# Substitutions in a minibinder against a bacterial CBS domain-containing protein

The site on this bacterial CBS domain-containing protein posed a mixed chemical problem: strand backbone that needed hydrogen-bond partners lay among both nonpolar and charged side chains. A 66-residue minibinder had to accommodate all three. Every structure and binding effect here was computed, not measured.

Target sequence: MKVQHILNTKGTRVVTIPAHQSVRAALVLFVEHNIGSLVVVDENDRPIGLLSERNLIRAAVANEDLFSQPVDALMTQEMIIGAPDADIKAIAHTMTEKRTRHVLVMEDGQLAGIISIGDVVKAQRDRYQGEVYTLETMLLSQEA

Starting binder: MSKPERIKEALRALGFRVEVELRGAGRRTIAVRVPLPDEPGFAQMFHFSRETPVESIVEAVRRRAQ

Predicted structure:
Amino acid sequence: MKVQHILNTKGTRVVTIPAHQSVRAALVLFVEHNIGSLVVVDENDRPIGLLSERNLIRAAVANEDLFSQPVDALMTQEMIIGAPDADIKAIAHTMTEKRTRHVLVMEDGQLAGIISIGDVVKAQRDRYQGEVYTLETMLLSQEA
Amino acid sequence: MSKPERIKEALRALGFRVEVELRGAGRRTIAVRVPLPDEPGFAQMFHFSRETPVESIVEAVRRRAQ
């Protein structure tokens, strides 16, 4: 199963936020889009970081003025990038190896999507359920 | 030698394959791309301000890219 298959299933829309925008603006986007992470972009819409609810929770412990902070002050500045033709098992392995919960999918220098560990788990579960269904149908058609 | 080239050379001396470029308005962001050797098609991306010293960038990448 390829990463492109996950993107086709979940949709390729990625919610982004400019680096200079406030954490409050980011929170509005989390609520409006019912999402837990945003891709932070520069002036050319290139991804430069990831802002997650986990980032905000950790920052809130030590930062009384959290909501006015720019998102680039809180974002994870390191990201794992993958290609659409990557195998789902390789992405799951990479997430574990690099201890990351998200992988950005890039194609020809353009943002194609974002994959969470939840997306990987769901895709694998849906595939196994489909395979079981097919095997059950084949067994029933064999009178066995 | 340019700052991106100094960063690239220093990281390659430590055994990393990297690509380094300037990004953003005024080219104020340094992007460092480190392909993952065991995972074809994957890379780790780092972003630093242009003012970040070469040595600091190299150490941050060394620590995080392992």
């Amino acid at each position: 199963m390829k990463v492109q298959h996950i993107l086709n299933t979940k949709g390729t829309r990625v919610v982004t936020i400019p680096a200079h925008q406030s954490v409050r603006a980011a929170l509005v986007l989390f609520v409006e889009h019912n999402i837990g992470s945003l891709v932070v972009v520069d002036e050319n819409d290139r991804p430069i970081g990831l802002l997650s609810e986990r980032n905000l929770i950790r920052a809130a412990v030590a930062n009384e003025d959290l909501f006015s902070q720019p998102v680039d002050a809180l974002m994870t500045q390191e990201m794992i990038i993958g290609a659409p033709d990557a195998d789902i098992k390789a992405i799951a392995h990479t997430m574990t190896e690099k201890r990351t919960r998200h992988v950005l999918v890039m194609e020809d220098g353009q943002l194609a999507g974002i994959i969470s560990i939840g997306d990987v788990v769901k895709a694998q579960r849906d595939r196994y359920q489909g395979e079981v269904y097919t095997l059950e149908t084949m067994l029933l058609s064999q009178e066995a | 030698m340019s700052k991106p080239e100094r960063i690239k050379e220093a990281l390659r001396a430590l055994g990393f394959r990297v690509e380094v470029e300037l990004r953003g308005a005024g080219r104020r962001t340094i992007a460092v791309r480190v392909p993952l050797p065991d995972e074809p098609g994957f890379a780790q991306m780092f972003h630093f301000s242009r003012e970040t010293p070469v040595e600091s960038i190299v150490e941050a990448v060394r620590r995080r890219a392992q």

Each round was compared with the baseline, the best design so far. Substituted residues always belong to the binder, and the partners they contact belong to the target.

Round 1. The set p.Phe42Ala + p.Ala43Leu + p.Gln44Asn + p.Ala65Leu centred on the binder's third strand. Phe42 had rested on target Gly82, Ala86, Ala90, Ile91 and Thr94, and Gln44 on Ile80; the backbones of Ala43 and Ala65 had hydrogen-bonded to Ile81 and Lys98. The predicted effect on binding was unfavorable. No reliable complex emerged, possibly because alanine left the phenyl ring's space empty.

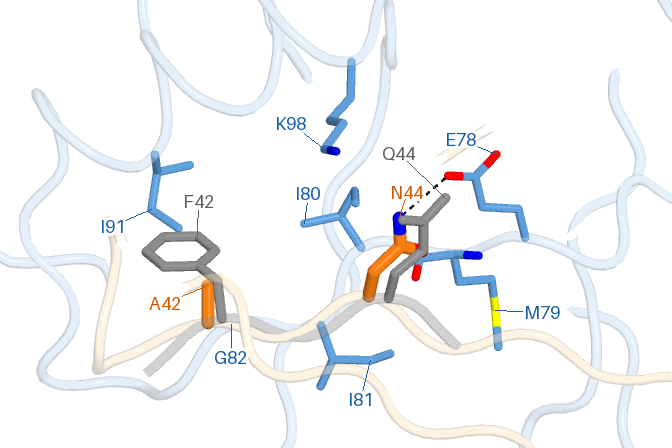
Substitutions p.Phe42Ala + p.Gln44Asn near target Ile80, Gly82 and Ile91, with old side chains gray, new ones orange and target residues blue. Each close-up shows one of several predicted models, with close polar atoms joined by dashes; the text follows the consensus of the predictions, so the two can differ.

Round 2. In p.Glu39Arg + p.Phe42Gln + p.Met45Tyr, loop residue Glu39 had hydrogen-bonded to target His93, Phe42 had covered the patch around Ile91, and Met45 had paired with the Met79 backbone and touched Ile81. The set matched the baseline in prediction. Arg39 formed a salt bridge with Glu97, Gln42 touched Ile91 and hydrogen-bonded to Thr94, and Tyr45 added packing on Met79. These gains may have offset the lost ring at 42.

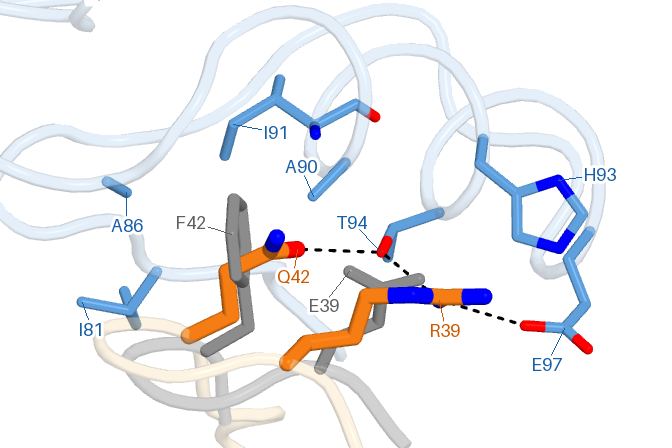
Substitutions p.Phe42Gln + p.Glu39Arg with target Ile91, His93, Thr94 and Glu97.

Round 3. The set p.Leu36Phe + p.Gly41Glu + p.Ala43Pro + p.Arg64Lys altered Leu36, which lay against target Lys98; Gly41 and Ala43, backbone partners of Ala83 and Ile81; and helix residue Arg64, salt-bridged to Glu78. The binder was predicted to hold far more loosely than the baseline. Its placement was uncertain. Proline lacks an amide hydrogen and probably disrupted strand pairing.

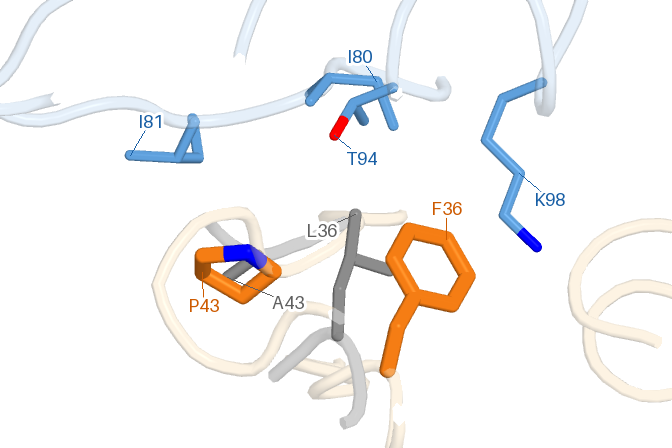
Substitutions p.Ala43Pro + p.Leu36Phe with target Ile80, Ile81, Thr94 and Lys98.

Round 4. The pair p.Ala43Ser + p.Gln44Asp changed the strand residues that had bonded to the target Ile81 backbone and packed against Ile80. The prediction flagged an affinity loss. No dependable binding mode was found; short polar side chains may have suited these isoleucines poorly, and aspartate may have been repelled by target Glu78.

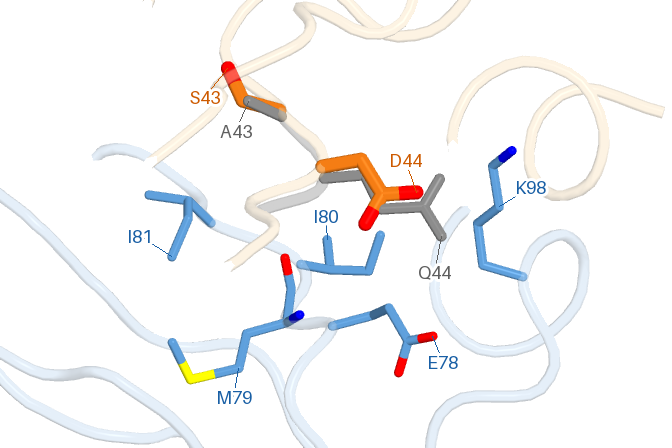
Substitutions p.Gln44Asp + p.Ala43Ser with target Glu78, Ile80 and Ile81.

Round 5. In p.Glu21Gln + p.Ala43Gly, first-strand Glu21 had formed a salt bridge with target Arg46, and Ala43 had paired with Ile81. The computed effect on binding was unfavorable. The complex was not confidently modelled. Either the missing charge or glycine's flexibility within a strand could have contributed.

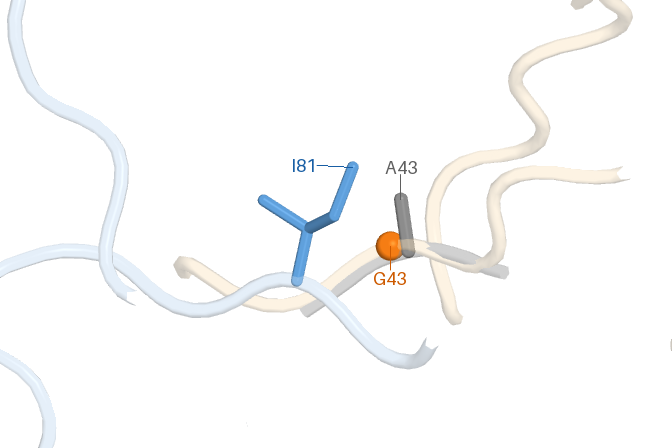
Substitution p.Ala43Gly beside target Ile81.

Round 6. The pair p.Phe42Ala + p.Arg64Gln replaced the ring against target Ala90 and Ile91 and the charge paired with Glu78. It was predicted to underperform the baseline by a wide margin. No credible pose remained. As in round 1, alanine probably covered too little of the patch, although the lost charge could also have mattered.

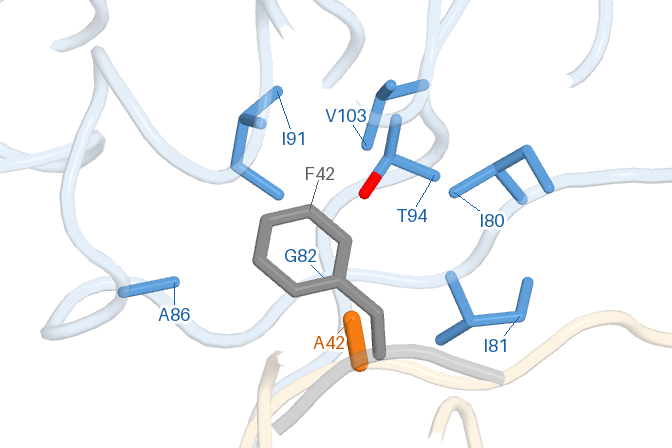
Substitution p.Phe42Ala with target Gly82, Ala86, Ile91 and Thr94.

Round 7. The set p.Gly41Ala + p.Ala43Pro + p.Met45Gln changed the backbone partners of target Ala83, Ile81 and Met79. The modelled hold on the target was much looser than the baseline's. The binder could not be placed reliably, and proline at 43, shared with round 3, was again the likeliest cause.

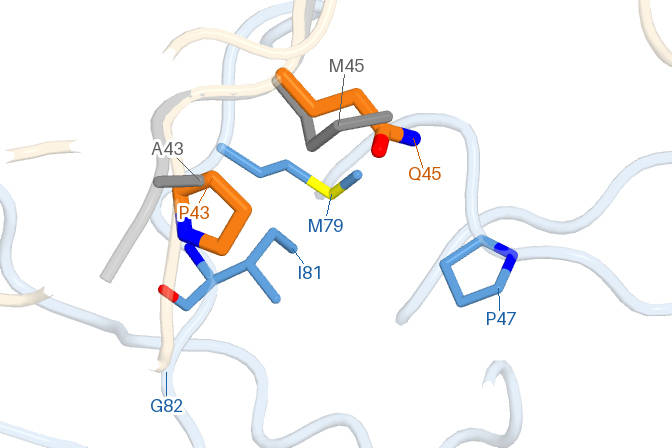
Substitutions p.Met45Gln + p.Ala43Pro, laid onto the earlier design's pose, with target Met79 and Ile81.

Round 8. In p.Glu39Ser + p.Ala43Leu + p.Arg64Ile, the old residues had contacted target His93, the Ile81 backbone and Glu78, respectively. The prediction indicated essentially no change in affinity. Ser39 hydrogen-bonded to Thr94, Leu43 added side-chain packing on Ile81, and Ile64 still touched Glu78. The salt bridge thus seemed dispensable in this combination, and leucine at 43 was unlikely to explain round 1 alone.

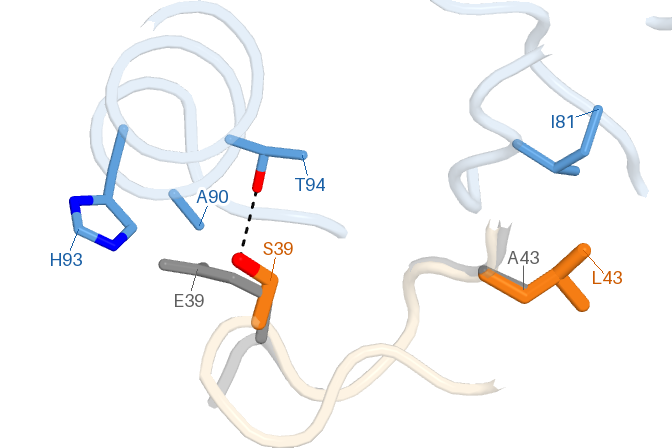
Substitutions p.Ala43Leu + p.Glu39Ser with target Ile81, His93 and Thr94.

Round 9. The set p.Ala25Glu + p.Gly41Ala + p.Phe42Ile altered loop residues bonded through their backbones to target Glu43 and Ala83, plus the ring over Ile91. The predicted effect on binding was favorable, and all three substitutions entered the baseline. Ala41 added packing on Ala86, while Ile42 touched just Ala90 and Ile91. Glu25 kept its backbone bond despite the like charge of Glu43, and binder Glu21 lost its salt bridge. The contacts did not clearly explain the gain, though β-branched isoleucine may have steadied the strand.

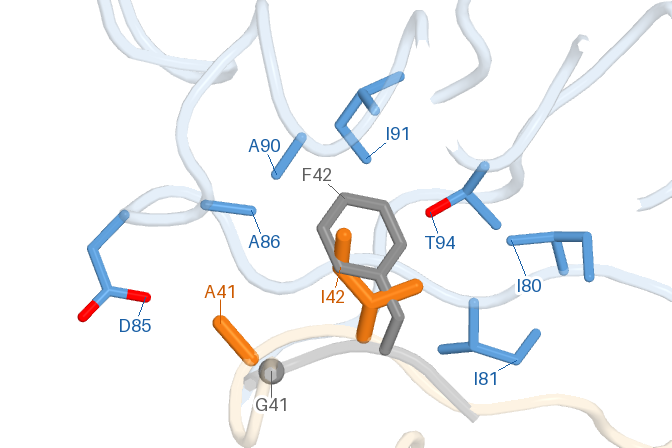
Substitutions p.Phe42Ile + p.Gly41Ala with target Ala86, Ala90 and Ile91.

Round 10. In p.Ala41Tyr + p.Met45Trp + p.His47Leu, Ala41 had touched target Ala86, Met45 had touched Ile81, and His47 had packed on Ile48 and hydrogen-bonded to its backbone. The set stood level with the baseline in prediction. Backbone pairing persisted, Tyr41 reached Asp85, and Trp45 spread onto Pro47, Met79 and Leu104. Leu47 packed on Ile48 but could not hydrogen-bond through its side chain, which may have cancelled any benefit from the larger rings.

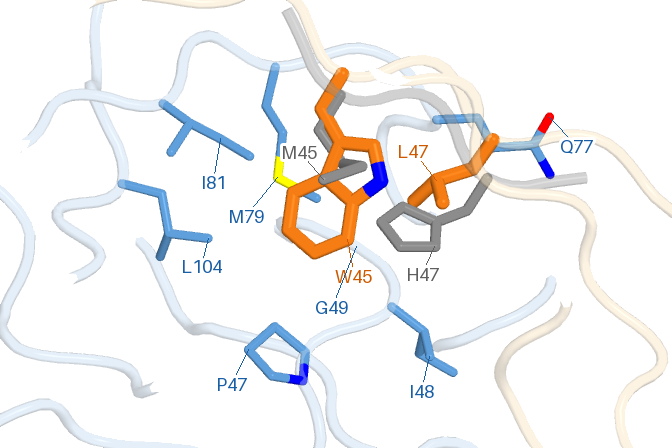
Substitutions p.Met45Trp + p.His47Leu with target Pro47, Ile48, Met79 and Leu104.

Round 11. The set p.Glu25Asp + p.Ile42Arg + p.Ala43Met + p.His47Arg replaced residues contacting target Glu43, Ala90 and Ile91, Ile81, and Ile48 and Gln77, respectively. The binder was expected to hold far less tightly than the baseline. No trustworthy pose was obtained. Burying arginine's charge against Ala90 and Ile91 was a plausible cause, but was not tested alone.

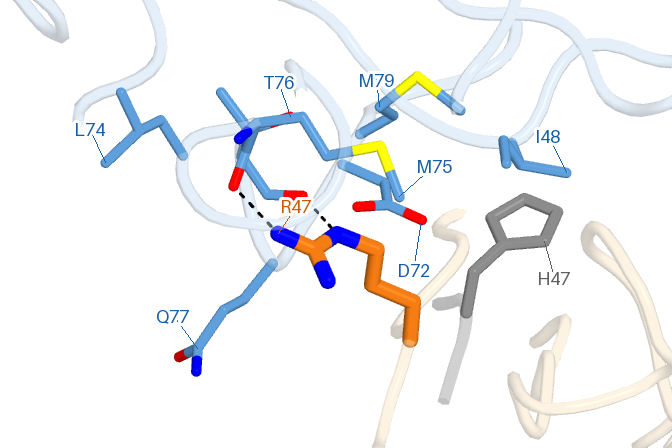
Substitution p.His47Arg with target Ile48, Met75, Thr76 and Gln77.

Round 12. In p.Gln44Ile + p.Met45Val + p.Ala65Phe, Gln44 had touched target Ile80 and hydrogen-bonded to Glu78 and Lys98, Met45 had contacted Met79 and Ile81, and Ala65 had bonded to Lys98. No appreciable affinity change was predicted. Ile44 packed on Ile80 and Lys98, Val45 kept methionine's partners, and Phe65 only grazed Lys98, whose backbone gained a bond from binder Arg64. Glutamine's hydrogen bonds therefore appeared replaceable.

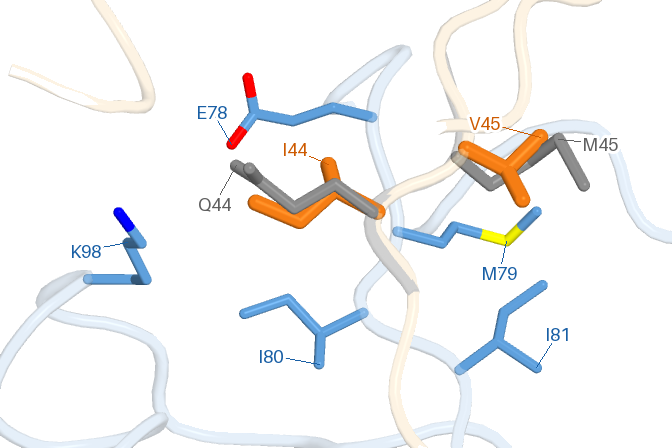
Substitutions p.Gln44Ile + p.Met45Val with target Glu78, Ile80, Ile81 and Lys98.

Round 13. The set p.Glu25Asp + p.Ala41Val + p.Phe46Gln + p.His47Arg changed loop residues against target Glu43 and Ala86, and strand residues against Glu78 and Ile48. The computed effect on binding was strongly unfavorable. The pose was unresolved, leaving the cause unclear. Asp25 and Arg47 were shared with round 11, but branching at 41 or loss of the ring at 46 could equally have mattered.

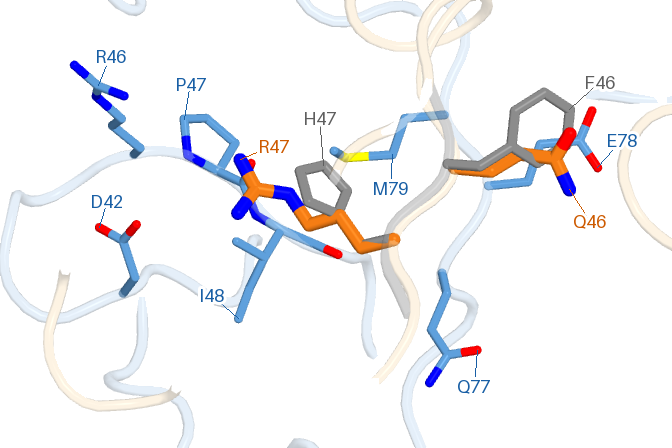
Substitutions p.His47Arg + p.Phe46Gln, laid onto the earlier design's pose, with target Ile48, Gln77 and Glu78.

Round 14. In p.Gly24Glu + p.Ala43Pro + p.Met45Ile + p.His47Pro, Gly24 had brushed target Asp42 and Glu43, and the others had paired with the backbones of Ile81, Met79 and Gln77. The set fell far below the baseline in prediction. No convincing complex formed. The prolines probably broke the pairing, and Glu24 added negative charge beside an acidic loop.

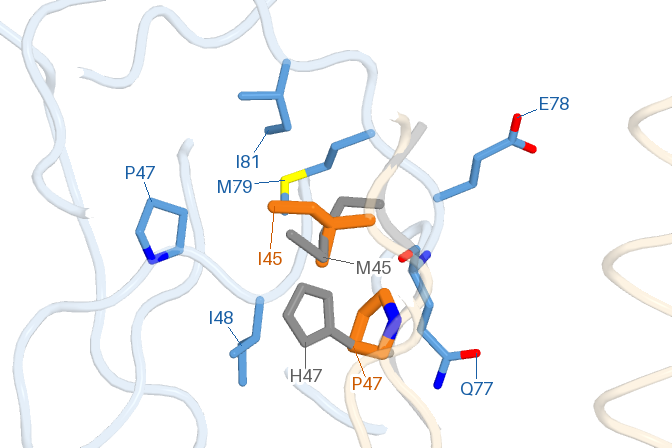
Substitutions p.His47Pro + p.Met45Ile, laid onto the earlier design's pose, with target Gln77, Met79 and Ile81.

Round 15. The pair p.Ala43Gly + p.Arg64Tyr changed the backbone partner of target Ile81 and the salt-bridge partner of Glu78. The predicted hold was much weaker than the baseline's. Gly43 retained its backbone bond, while Tyr64 left Glu78 and scarcely reached Lys98. Since round 8 had tolerated losing the salt bridge, a more flexible strand or the loss of all Glu78 contact at 64 seemed likelier causes.

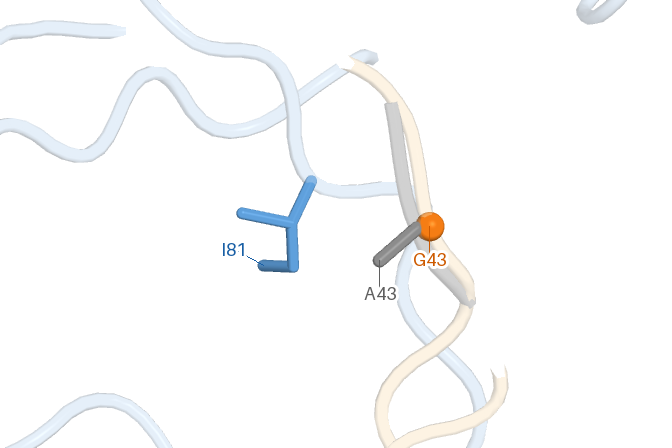
Substitution p.Ala43Gly next to target Ile81.

Round 16. In p.Thr29Tyr + p.Ala43Met, second-strand Thr29 had made no stable target contact, and Ala43 had met Ile81 only through the backbone. The prediction flagged an affinity gain, and both substitutions were carried forward. Tyr29 packed on target Ile48 and hydrogen-bonded to Asp72, while Met43 added packing on Ile81. The longer side chains probably enlarged the interface without disturbing the pairing, though their contributions were not separated.

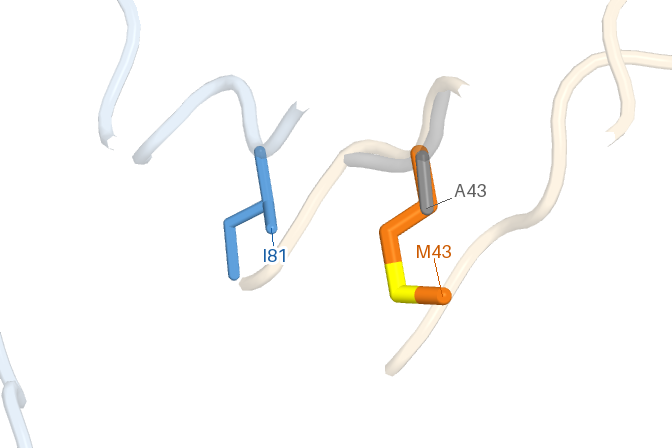
Substitution p.Ala43Met beside target Ile81.

Round 17. The set p.Tyr29His + p.Gln44Glu + p.His47Leu replaced side chains hydrogen-bonded to target Asp72, Glu78 and the Ile48 backbone. The predicted effect on binding was unfavorable. His29 made no lasting contact, Glu44 exchanged the Glu78 bond for a salt bridge with Lys98, and Leu47 packed on Ile48 and Gln77. Because Leu47 had been tolerated in round 10, losing tyrosine's reach or placing an acid near Glu78 was the likelier cost.

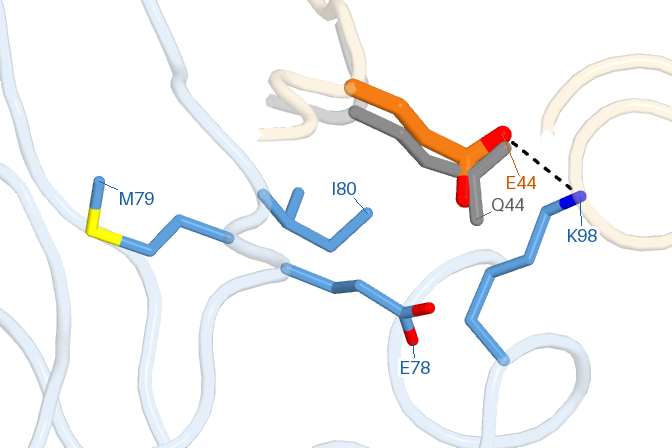
Substitution p.Gln44Glu with target Glu78, Ile80 and Lys98.

Round 18. In p.Arg23Ile + p.Gln44Val + p.Phe46Tyr + p.His47Arg, first-strand Arg23 had lain against the like-charged target Arg46, Gln44 and Phe46 had contacted Glu78, and His47 had bonded to Ile48 and Gln77. The set was predicted to outperform the baseline and replaced it. Ile23 packed on Ile48, Val44 made only glancing contact, and Tyr46 added a hydrogen bond to Lys98. Arg47 hydrogen-bonded to the backbones of Ile48, Met75 and Thr76. Relieved repulsion and the new bonds probably helped, and arginine at 47 alone was unlikely to explain rounds 11 and 13.

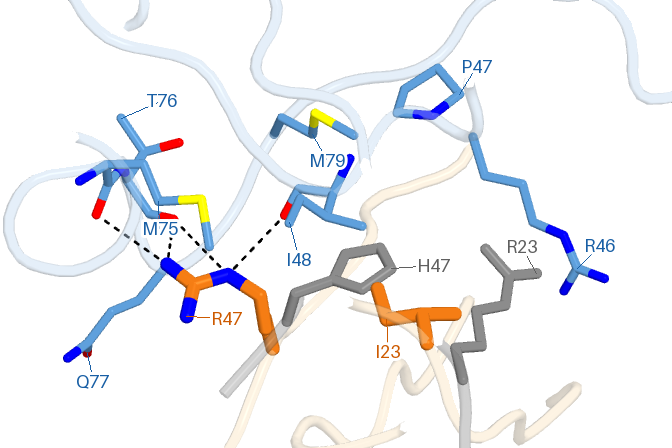
Substitutions p.His47Arg + p.Arg23Ile with target Arg46, Ile48, Met75 and Thr76.

Round 19. The set p.Ile23Phe + p.Leu36His + p.Ala41Trp + p.Ile42Leu altered residues packed against target Ile48, Thr94, Asp85 and Ala86, and Ala90 and Ile91, respectively. The binder was predicted to hold more loosely than the baseline. Phe23 stayed on Ile48, His36 hydrogen-bonded to Thr94, Trp41 added packing on Ala83, and Leu42 reached Ile80. However, binder Met45 and Arg47 lost their contacts with Ile48, suggesting that the added bulk shifted the interface.

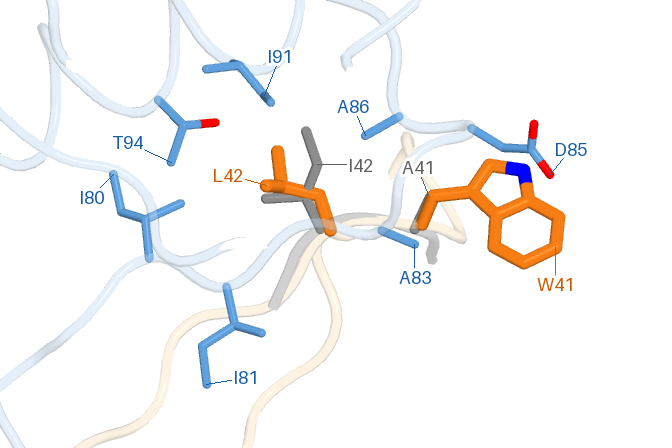
Substitutions p.Ile42Leu + p.Ala41Trp with target Ile80, Ala83, Ala86 and Ile91.

The best design came from round 18 and retained the substitutions of rounds 9 and 16. Its interface was confidently modelled, and its predicted binding was far better than that of the starting design.

Final binder: MSKPERIKEALRALGFRVEVELIGEGRRYIAVRVPLPDEPAIMVMYRFSRETPVESIVEAVRRRAQ

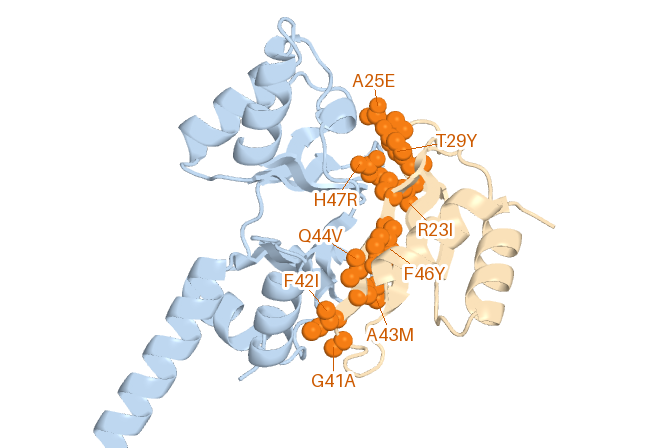
The whole final complex, with the target pale blue, the binder pale orange and side chains that differ from the start as orange spheres.

The predictions favored, above all, intact backbone pairing of binder positions 41, 43, 45 and 47 with target Ala83, Ile81, Met79 and Gln77. Along this stretch they favored alanine at 41, isoleucine at 42 against Ala90 and Ile91, and a longer nonpolar side chain at 43 over Ile81. Position 45 accepted methionine, valine or large aromatics, although extra contact brought no evident gain. Tyrosine at 46 suited Glu78 and Lys98, and arginine at 47 suited the target backbone around Met75 and Thr76.

Beside the strand, the predictions favored a nonpolar residue at 23 against target Ile48 and tyrosine at 29 reaching Asp72. Binder Glu21 and Arg64 ended in salt bridges with Arg46 and Glu78, but neither bridge appeared essential. The features to avoid, all inferred from combined substitutions, were proline in the pairing strand, glycine or serine at 43, alanine or arginine at 42, and acidic residues at 44.